Client: The target is an Abi family protein from Mycobacteriales.

Target sequence: MTRPLKSWLSIEDQIQQLADRGMQIPDHAQAEHALATIGYYRLSGYWYPYREPDPSDPYRRLDTFLPGTDFSEVIDLYDFDRALKTQVLHGIERVEVAFRSRIGYLIGKHGALAHTDPTRFRSTFDHAKWWGTAQRRINRARGRDETVDHHDKYYGGDIPIWVLTDLACPR

Starting minibinder: MSFSGLSKKERVEEVKKIFRLLFKFLKKYGKDPDLVKIVQKILDEDDPEEAKELIRELLKHPELQKYLSADVIIYIIVAIQ

Backbone model:
Amino acid sequence: MTRPLKSWLSIEDQIQQLADRGMQIPDHAQAEHALATIGYYRLSGYWYPYREPDPSDPYRRLDTFLPGTDFSEVIDLYDFDRALKTQVLHGIERVEVAFRSRIGYLIGKHGALAHTDPTRFRSTFDHAKWWGTAQRRINRARGRDETVDHHDKYYGGDIPIWVLTDLACPR
Amino acid sequence: MSFSGLSKKERVEEVKKIFRLLFKFLKKYGKDPDLVKIVQKILDEDDPEEAKELIRELLKHPELQKYLSADVIIYIIVAIQ
């Protein structure tokens, strides 16, 4: 199949496309199940790091996969990421007051580092989405919303969270 | 607030839970052996200040972002302060 991707492909066509691009798929039943339940688009975020780098553009990747890329490893990466995020949310729930105070302190203490170039991070991180999810979980655990107002006052859009990352990883 | 946060040692132990998951994944696929070595050293280190130094070294590793999203990295940074 050499036609361009359309708005819809059958799961069998999705598997064939991945295989044509160099994905090893030794267990087709596993791939069918994962594509049906997780979805092509969501899984594409997990096989993206296995796509060959574009030699002409360091910010792009080709459609073909690096040699040895295996669909089962991609599924394991997906499951691993879910386990990590669950663990992060549990950790935040244990330290929620200290976590918010520490971020506020770090931003206040190192305000000069707010000018650090965030493009040094190769990340498509959506700070507002991530932080909002974490805050909602923390707030539900406490049953109060007062810390949302504090967050908006001190963090609400002036300092991207990747600035904080650069602060804790000095170069 | 009615509770104190976790101690430095406890925060490092919470972060080690992330690294135990990472170690398991890296070992299964046998990739990035220098990354595996650093993660193992972190897991074996009982002194929280030494573990924090090893974690800061890990955070500079060029292949780490292949496995850890930015939000997980930010959590680690904040937790080990």

Consultant: None of these binders has been made or tested, so every structure and outcome is a prediction.

Client: Binder Glu14 forms a salt bridge with target Arg94. Any binding penalty from E14A?

Consultant: Yes, a predicted penalty. Ala14 has no stable contact, and the binder shifts, losing contacts with target Gln87, Ile92 and Val95. The charge pair probably helps anchor the binder's first helix.

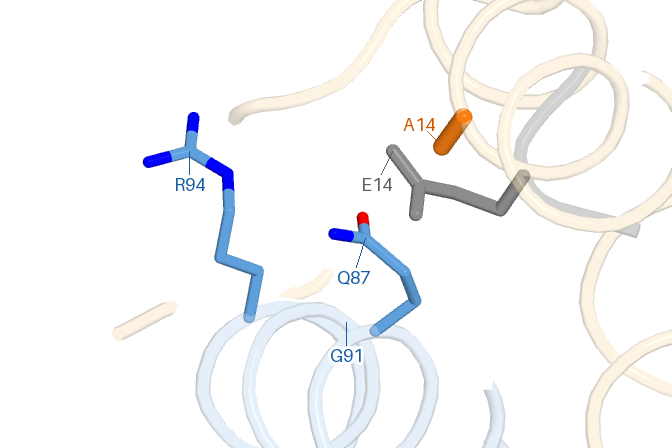
E14A near target Gln87 and Arg94, with the old side chain gray, the new one orange and target residues blue. The close-ups each come from a single predicted structure, whose polar contacts are dashed; a bond that most other predictions lack is treated as absent in the text.

Client: Binder Tyr29 touches target Glu73 and hydrogen-bonds to Asp76, while binder Ile74 and Ile77 meet target Leu164 and Ala168. I'm curious whether Y29F/I74L/I77F leaves the target bound more firmly.

Consultant: No, far less firmly in the model. Phe29 keeps its neighbors but loses the hydrogen bond, Leu74 adds target Ile103, and Phe77 finds no lasting partner. Either loss could matter, but the replacements can't be separated.

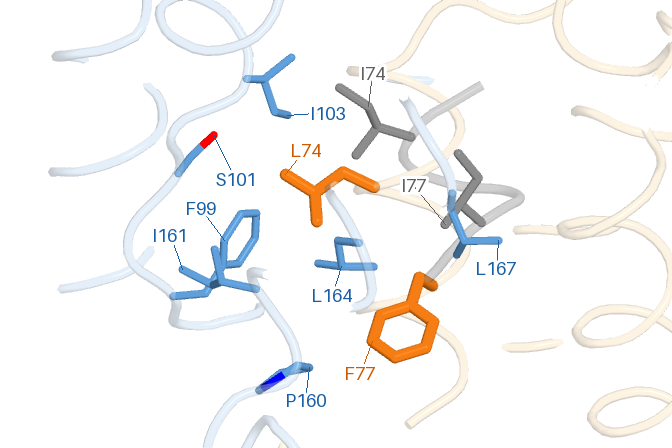
I74L and I77F, with target Phe99, Ile103 and Leu164.

Client: Binder Leu21 rests on target Phe80, Ala83 and Leu84; Gln65, in a binder loop, has no regular partner. If we introduced L21M/Q65G, should we expect improvement?

Consultant: Yes, improvement is expected, and this becomes the running best. Met21 trades target Phe80 for Gln87, Gly65 grazes target Arg122, and binder Ile77 leaves target Ala168. Flexible methionine may fit this helical surface better, or glycine may relax the loop.

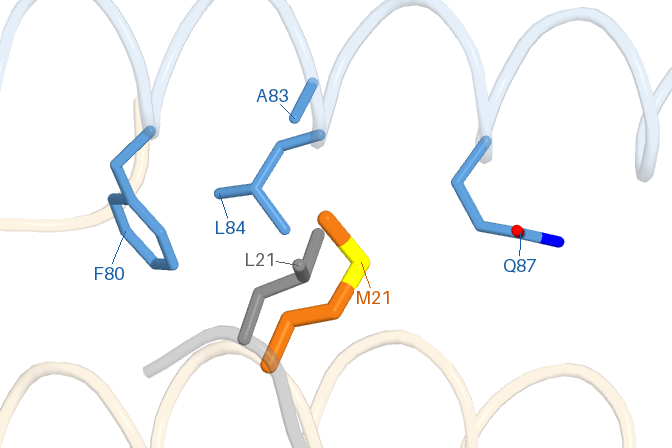
L21M, with target Phe80, Ala83, Leu84 and Gln87.

Client: Binder Phe25, on the first helix, lies against target Asp76, Leu77 and Phe80. Would the F25Y variant bind better or worse than the running best?

Consultant: Worse, by prediction. Tyr25 touches the same residues in a shifted pose, so the contacts don't explain it. Perhaps the added hydroxyl is costly to bury.

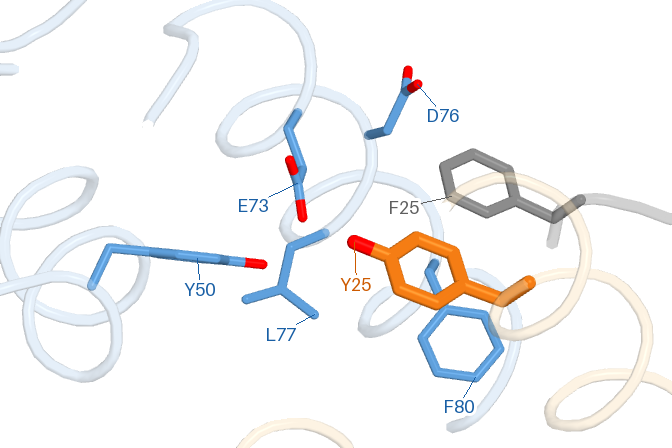
F25Y, with target Tyr50, Asp76, Leu77 and Phe80.

Client: Ser2, in the binder's opening loop, touches target Val97, and binder Phe25 sits as before. Should S2I/F25Y go into the affinity-maturation round?

Consultant: No; it is predicted to undermine binding. Ile2 only brushes target Ala98, Tyr25 keeps the same neighbors, and contacts with target Val95 and Arg102 disappear elsewhere. Tyrosine is the likelier cause, since it also hurts alone.

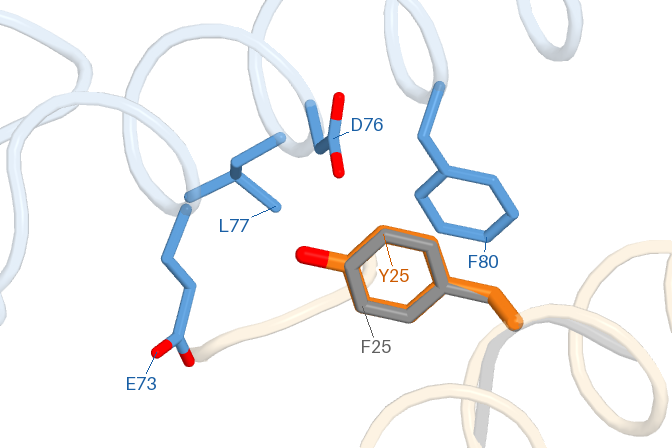
F25Y near target Asp76 and Phe80, with the old binder overlaid on the new pose.

Client: Binder Met21 contacts target Ala83, Leu84 and Gln87, and binder loop residue Leu68 contacts target Phe80. Any binding penalty from M21F/L68I?

Consultant: Yes, a computed penalty. Ile68 retains target Phe80 and Phe21 also reaches it, but other binder residues lose packing against target Gln87, Arg94 and Val95. The rigid ring may displace the first helix.

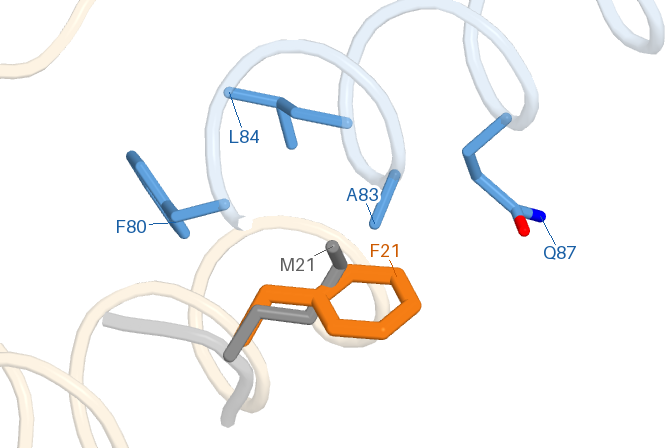
M21F, with target Phe80, Ala83, Leu84 and Gln87.

Client: Binder Ser2 touches target Val97. On the binder's fourth helix, Ala70 skims target Phe125 and Ile74 now lacks a stable contact. I'd appreciate your insight: does S2I/A70S/I74Q hold the target more firmly?

Consultant: Yes, more firmly in the prediction, making it the running best. The binder adopts a different pose, with Gln74 against target Val163 and neither Ile2 nor Ser70 engaged. A polar residue may suit position 74, though this variant alone can't show that.

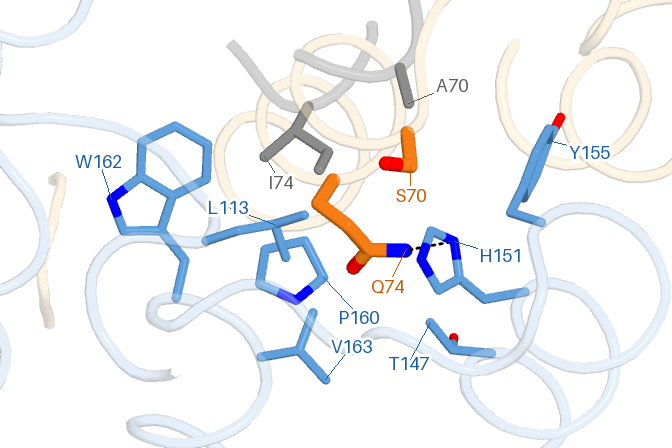
I74Q and A70S, with target Pro160, Trp162 and Val163.

Client: Binder Lys17 touches target Gln87 and sits near the similarly positive Arg94. Binder Tyr75 covers target Val88, Gly91 and Ile92. Should we expect K17L/Y75P to improve things?

Consultant: No, expect a steep decline. Leu17 keeps target Gln87, but Pro75 holds only Val88. Packing against target Arg94 and Trp162 is lost, although binder Asp71 gains a salt bridge to target Lys85. Proline probably distorts the fourth helix, outweighing any relief of charge repulsion.

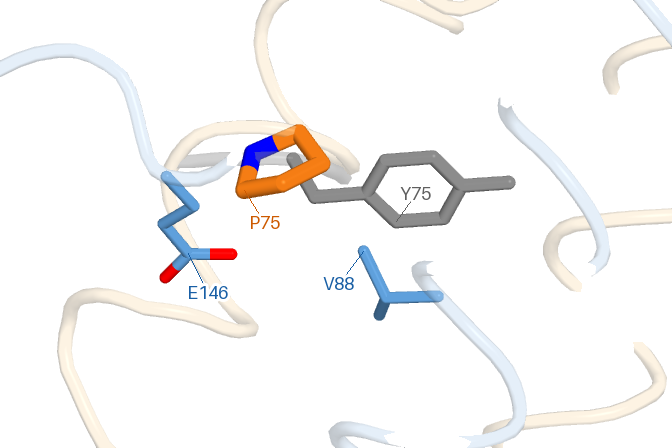
Y75P near target Val88 and Glu146, with the old binder overlaid on the new pose.

Client: Binder Met21 still meets target Ala83, Leu84 and Gln87. Would M21F alone bind better or worse than the running best?

Consultant: Far worse, as modelled. Phe21 again adds target Phe80, while binder Glu14 and Val72 lose packing against target Arg94 and Val88, respectively. This isolates the ring, which seems too bulky or rigid here.

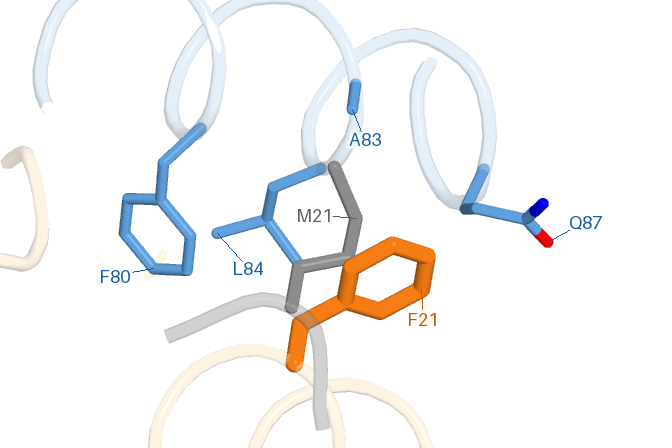
M21F beside target Phe80, Ala83, Leu84 and Gln87.

Client: Binder Tyr29 hydrogen-bonds to target Asp76, binder Gln74 touches target Val163, and binder Tyr75 covers target Val88, Gly91 and Ile92. Should Y29K/Q74V/Y75F go into affinity maturation?

Consultant: No; computed binding weakens. Lys29 forms a salt bridge with target Asp76 as binder Lys28 loses its own. Val74 meets target Trp131, Phe75 adds target Trp130, and binder Leu68 leaves target Phe80. The new bridge may merely replace the old, but no single replacement can be blamed.

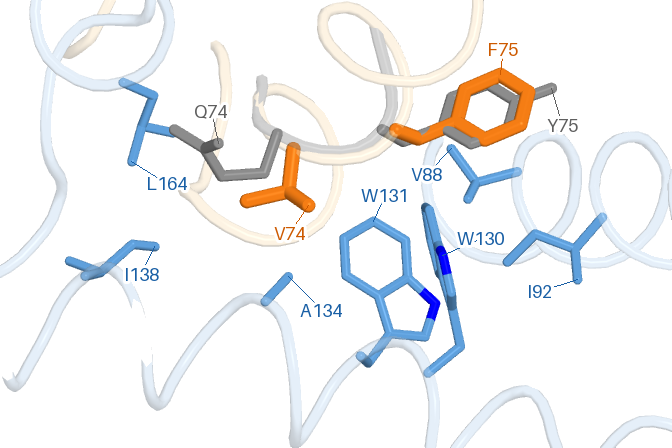
Y75F and Q74V near target Val88, Trp130 and Trp131, with the old binder overlaid on the new pose.

Client: Neither Lys60, on the binder's third helix, nor its terminal Gln81 now holds the target steadily. Any binding penalty from K60R/Q81E?

Consultant: None predicted, and no bonus either, so the running best stays. Neither new residue engages the target, which probably explains it, although binder Val78 slips off target Trp162.

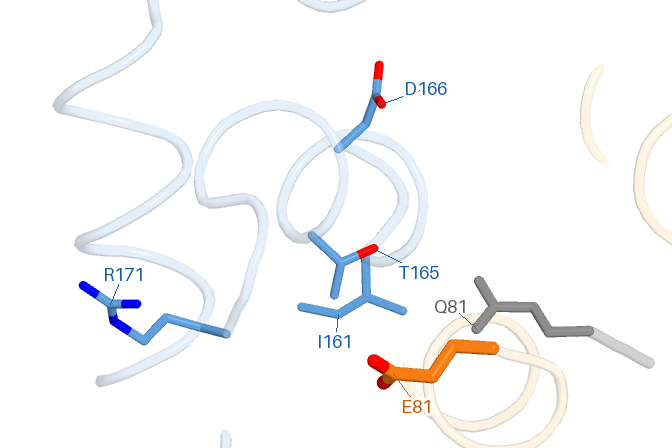
Q81E, with target Thr165, Asp166 and Arg171.

Client: Binder Met21 sits on target Ala83, Leu84 and Gln87, and binder Tyr75 on target Val88, Gly91 and Ile92. I'm curious whether M21K/Y75F binds more firmly.

Consultant: No, much less firmly, according to the prediction. Phe75 keeps those partners, while Lys21 exchanges target Ala83 for Phe80. A charge on this largely nonpolar patch is the likely problem, though losing tyrosine's hydroxyl may contribute.

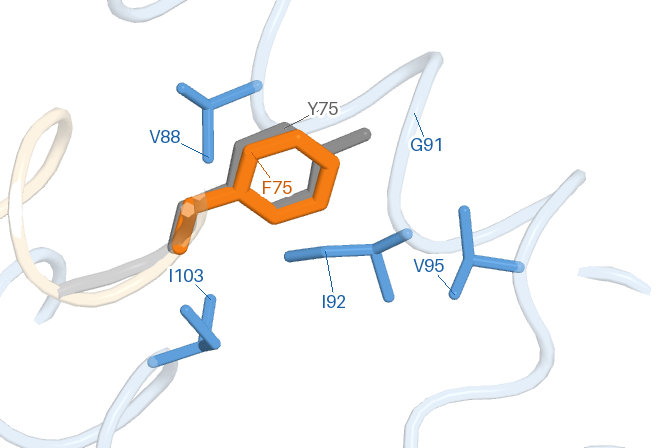
Y75F near target Val88, Gly91 and Ile92, with the old binder overlaid on the new pose.

Client: Binder Gln74 touches target Val163. If we restored isoleucine with Q74I, should we expect improvement?

Consultant: No, expect a decline. Yet Ile74 contacts target His151, Tyr155, Pro160, Trp162 and Val163, with a backbone hydrogen bond to Trp162. These contacts don't account for the result, but the reversal supports keeping glutamine.

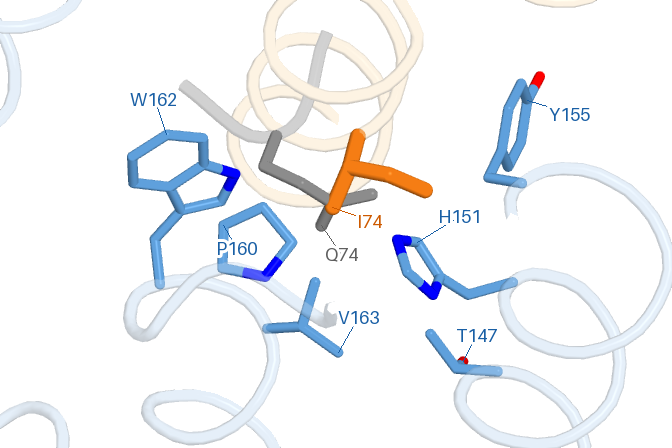
Q74I, with target His151, Tyr155, Trp162 and Val163.

Client: Gly5, in the binder's opening loop, has no consistent contact. Would the G5V variant bind better or worse than the running best?

Consultant: Better, by prediction, so it is carried forward. Val5 nestles against target Val95, Ala98 and Phe99, and its backbone hydrogen-bonds to target Arg102. Binder Glu10 gains a salt bridge to target Arg94, while binder Val78 leaves target Trp162. Valine plausibly fastens a flexible loop onto a hydrophobic patch.

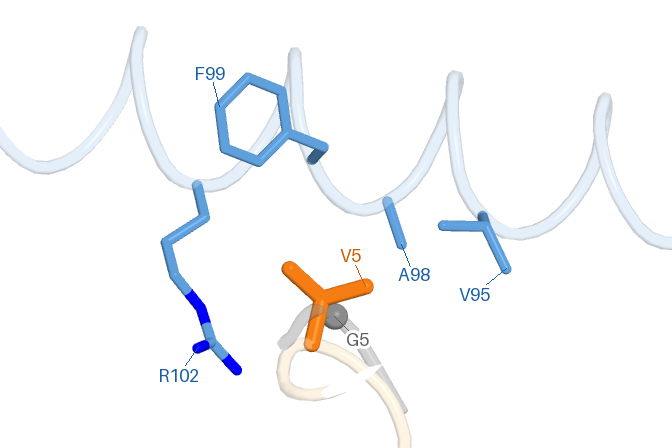
G5V near target Val95, Ala98, Phe99 and Arg102, with the old binder overlaid on the new pose.

Client: Binder Asp71, on the fourth helix, just grazes target Lys85. Should D71E go into affinity maturation?

Consultant: Optional; predicted binding is about the same, and aspartate stays. The longer Glu71 leans on target Lys85 without forming a salt bridge, and binder Ile2 takes over target Val95 from binder Val5. These exchanges appear to add little.

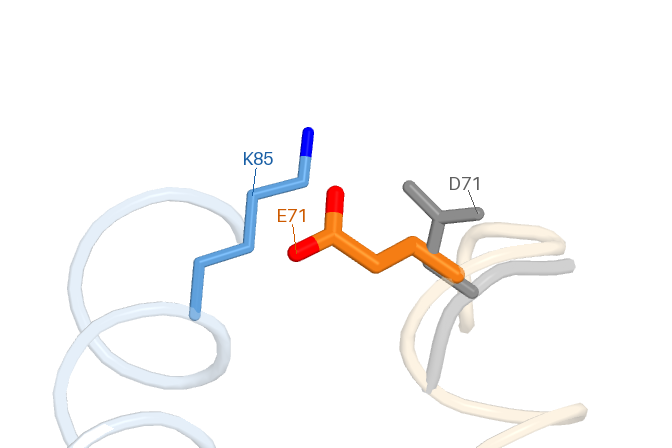
D71E, with target Lys85.

Client: Binder Phe25 still lies on target Asp76, Leu77 and Phe80. Any binding penalty from F25M?

Consultant: Yes, a large predicted penalty. The variant can't be placed reliably on the target, so its contacts are unknown. The flat ring may provide a fit that a flexible chain cannot.

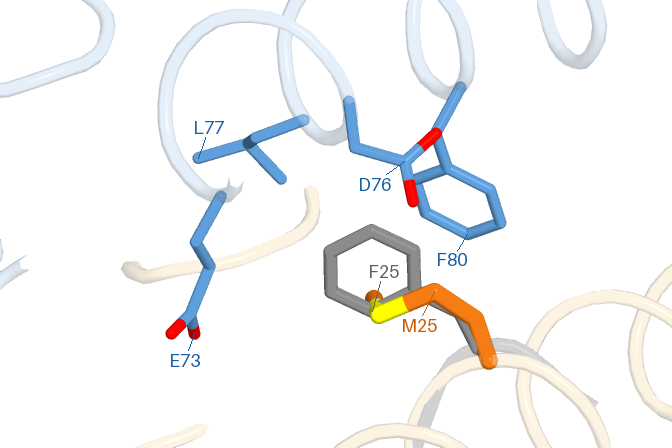
F25M near target Asp76, Leu77 and Phe80, with the variant overlaid on the earlier pose.

Client: Binder Phe23, also on the first helix, makes no sustained target contact. I'm curious whether F23Y binds more firmly than the running best.

Consultant: No, about as firmly in the model, so it isn't kept. Tyr23 also stays off the target, presumably leaving its hydroxyl little to affect.

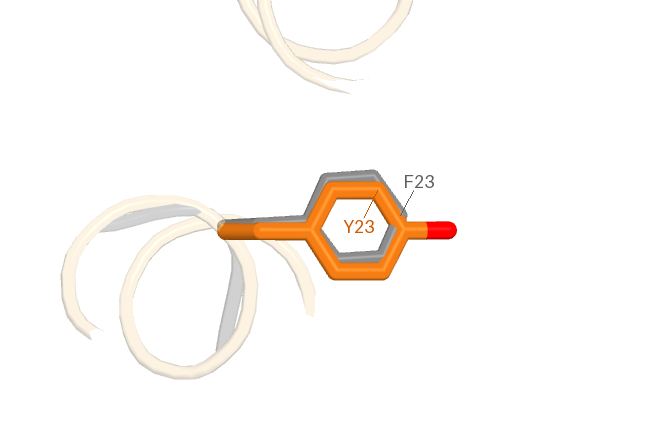
F23Y, with no target residue near enough to draw.

Client: Which design is best overall?

Consultant: The one carrying S2I/G5V/L21M/Q65G/A70S/I74Q. It is predicted to bind far better than the start, with a confidently modelled interface.

Final sequence: MIFSVLSKKERVEEVKKIFRMLFKFLKKYGKDPDLVKIVQKILDEDDPEEAKELIRELLKHPELGKYLSSDVIQYIIVAIQ

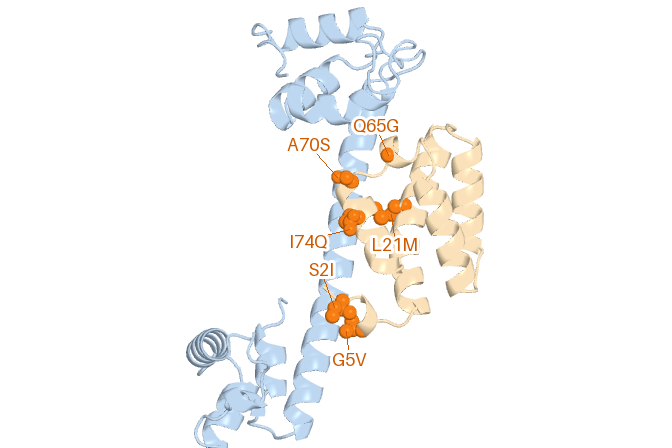
The final complex, with the target pale blue, the binder pale orange and side chains changed from the start as orange spheres.

Client: What does this target want from a binder?

Consultant: The predictions favor nonpolar side chains along the target's helical surface from Leu77 to Phe99. At binder position 25 they prefer phenylalanine to tyrosine or methionine. At 21 they prefer methionine to phenylalanine and probably lysine, though its advantage over leucine is never isolated. Binder Val5 extends the interface to target Val95, Ala98 and Phe99. Binder Ile18, Leu22, Val72 and Tyr75 add packing, although the first three are never varied.

Around that core, the models favor complementary polar groups: binder Glu14 and Glu10 facing target Arg94, binder Lys28 and Tyr29 facing target Asp76, and binder Lys31 facing target Glu73. Of these, only Glu14 is probed alone. Glutamine also beats isoleucine at binder position 74, despite having no steady contact in the final complex.

The predictions argue against removing the acid at binder position 14 and, from combined replacements only, against proline at 75 or giving up tyrosine at 29. Extra contacts are no guarantee either: binder Phe21 and Ile74 each touch more of the target, yet weaken predicted binding.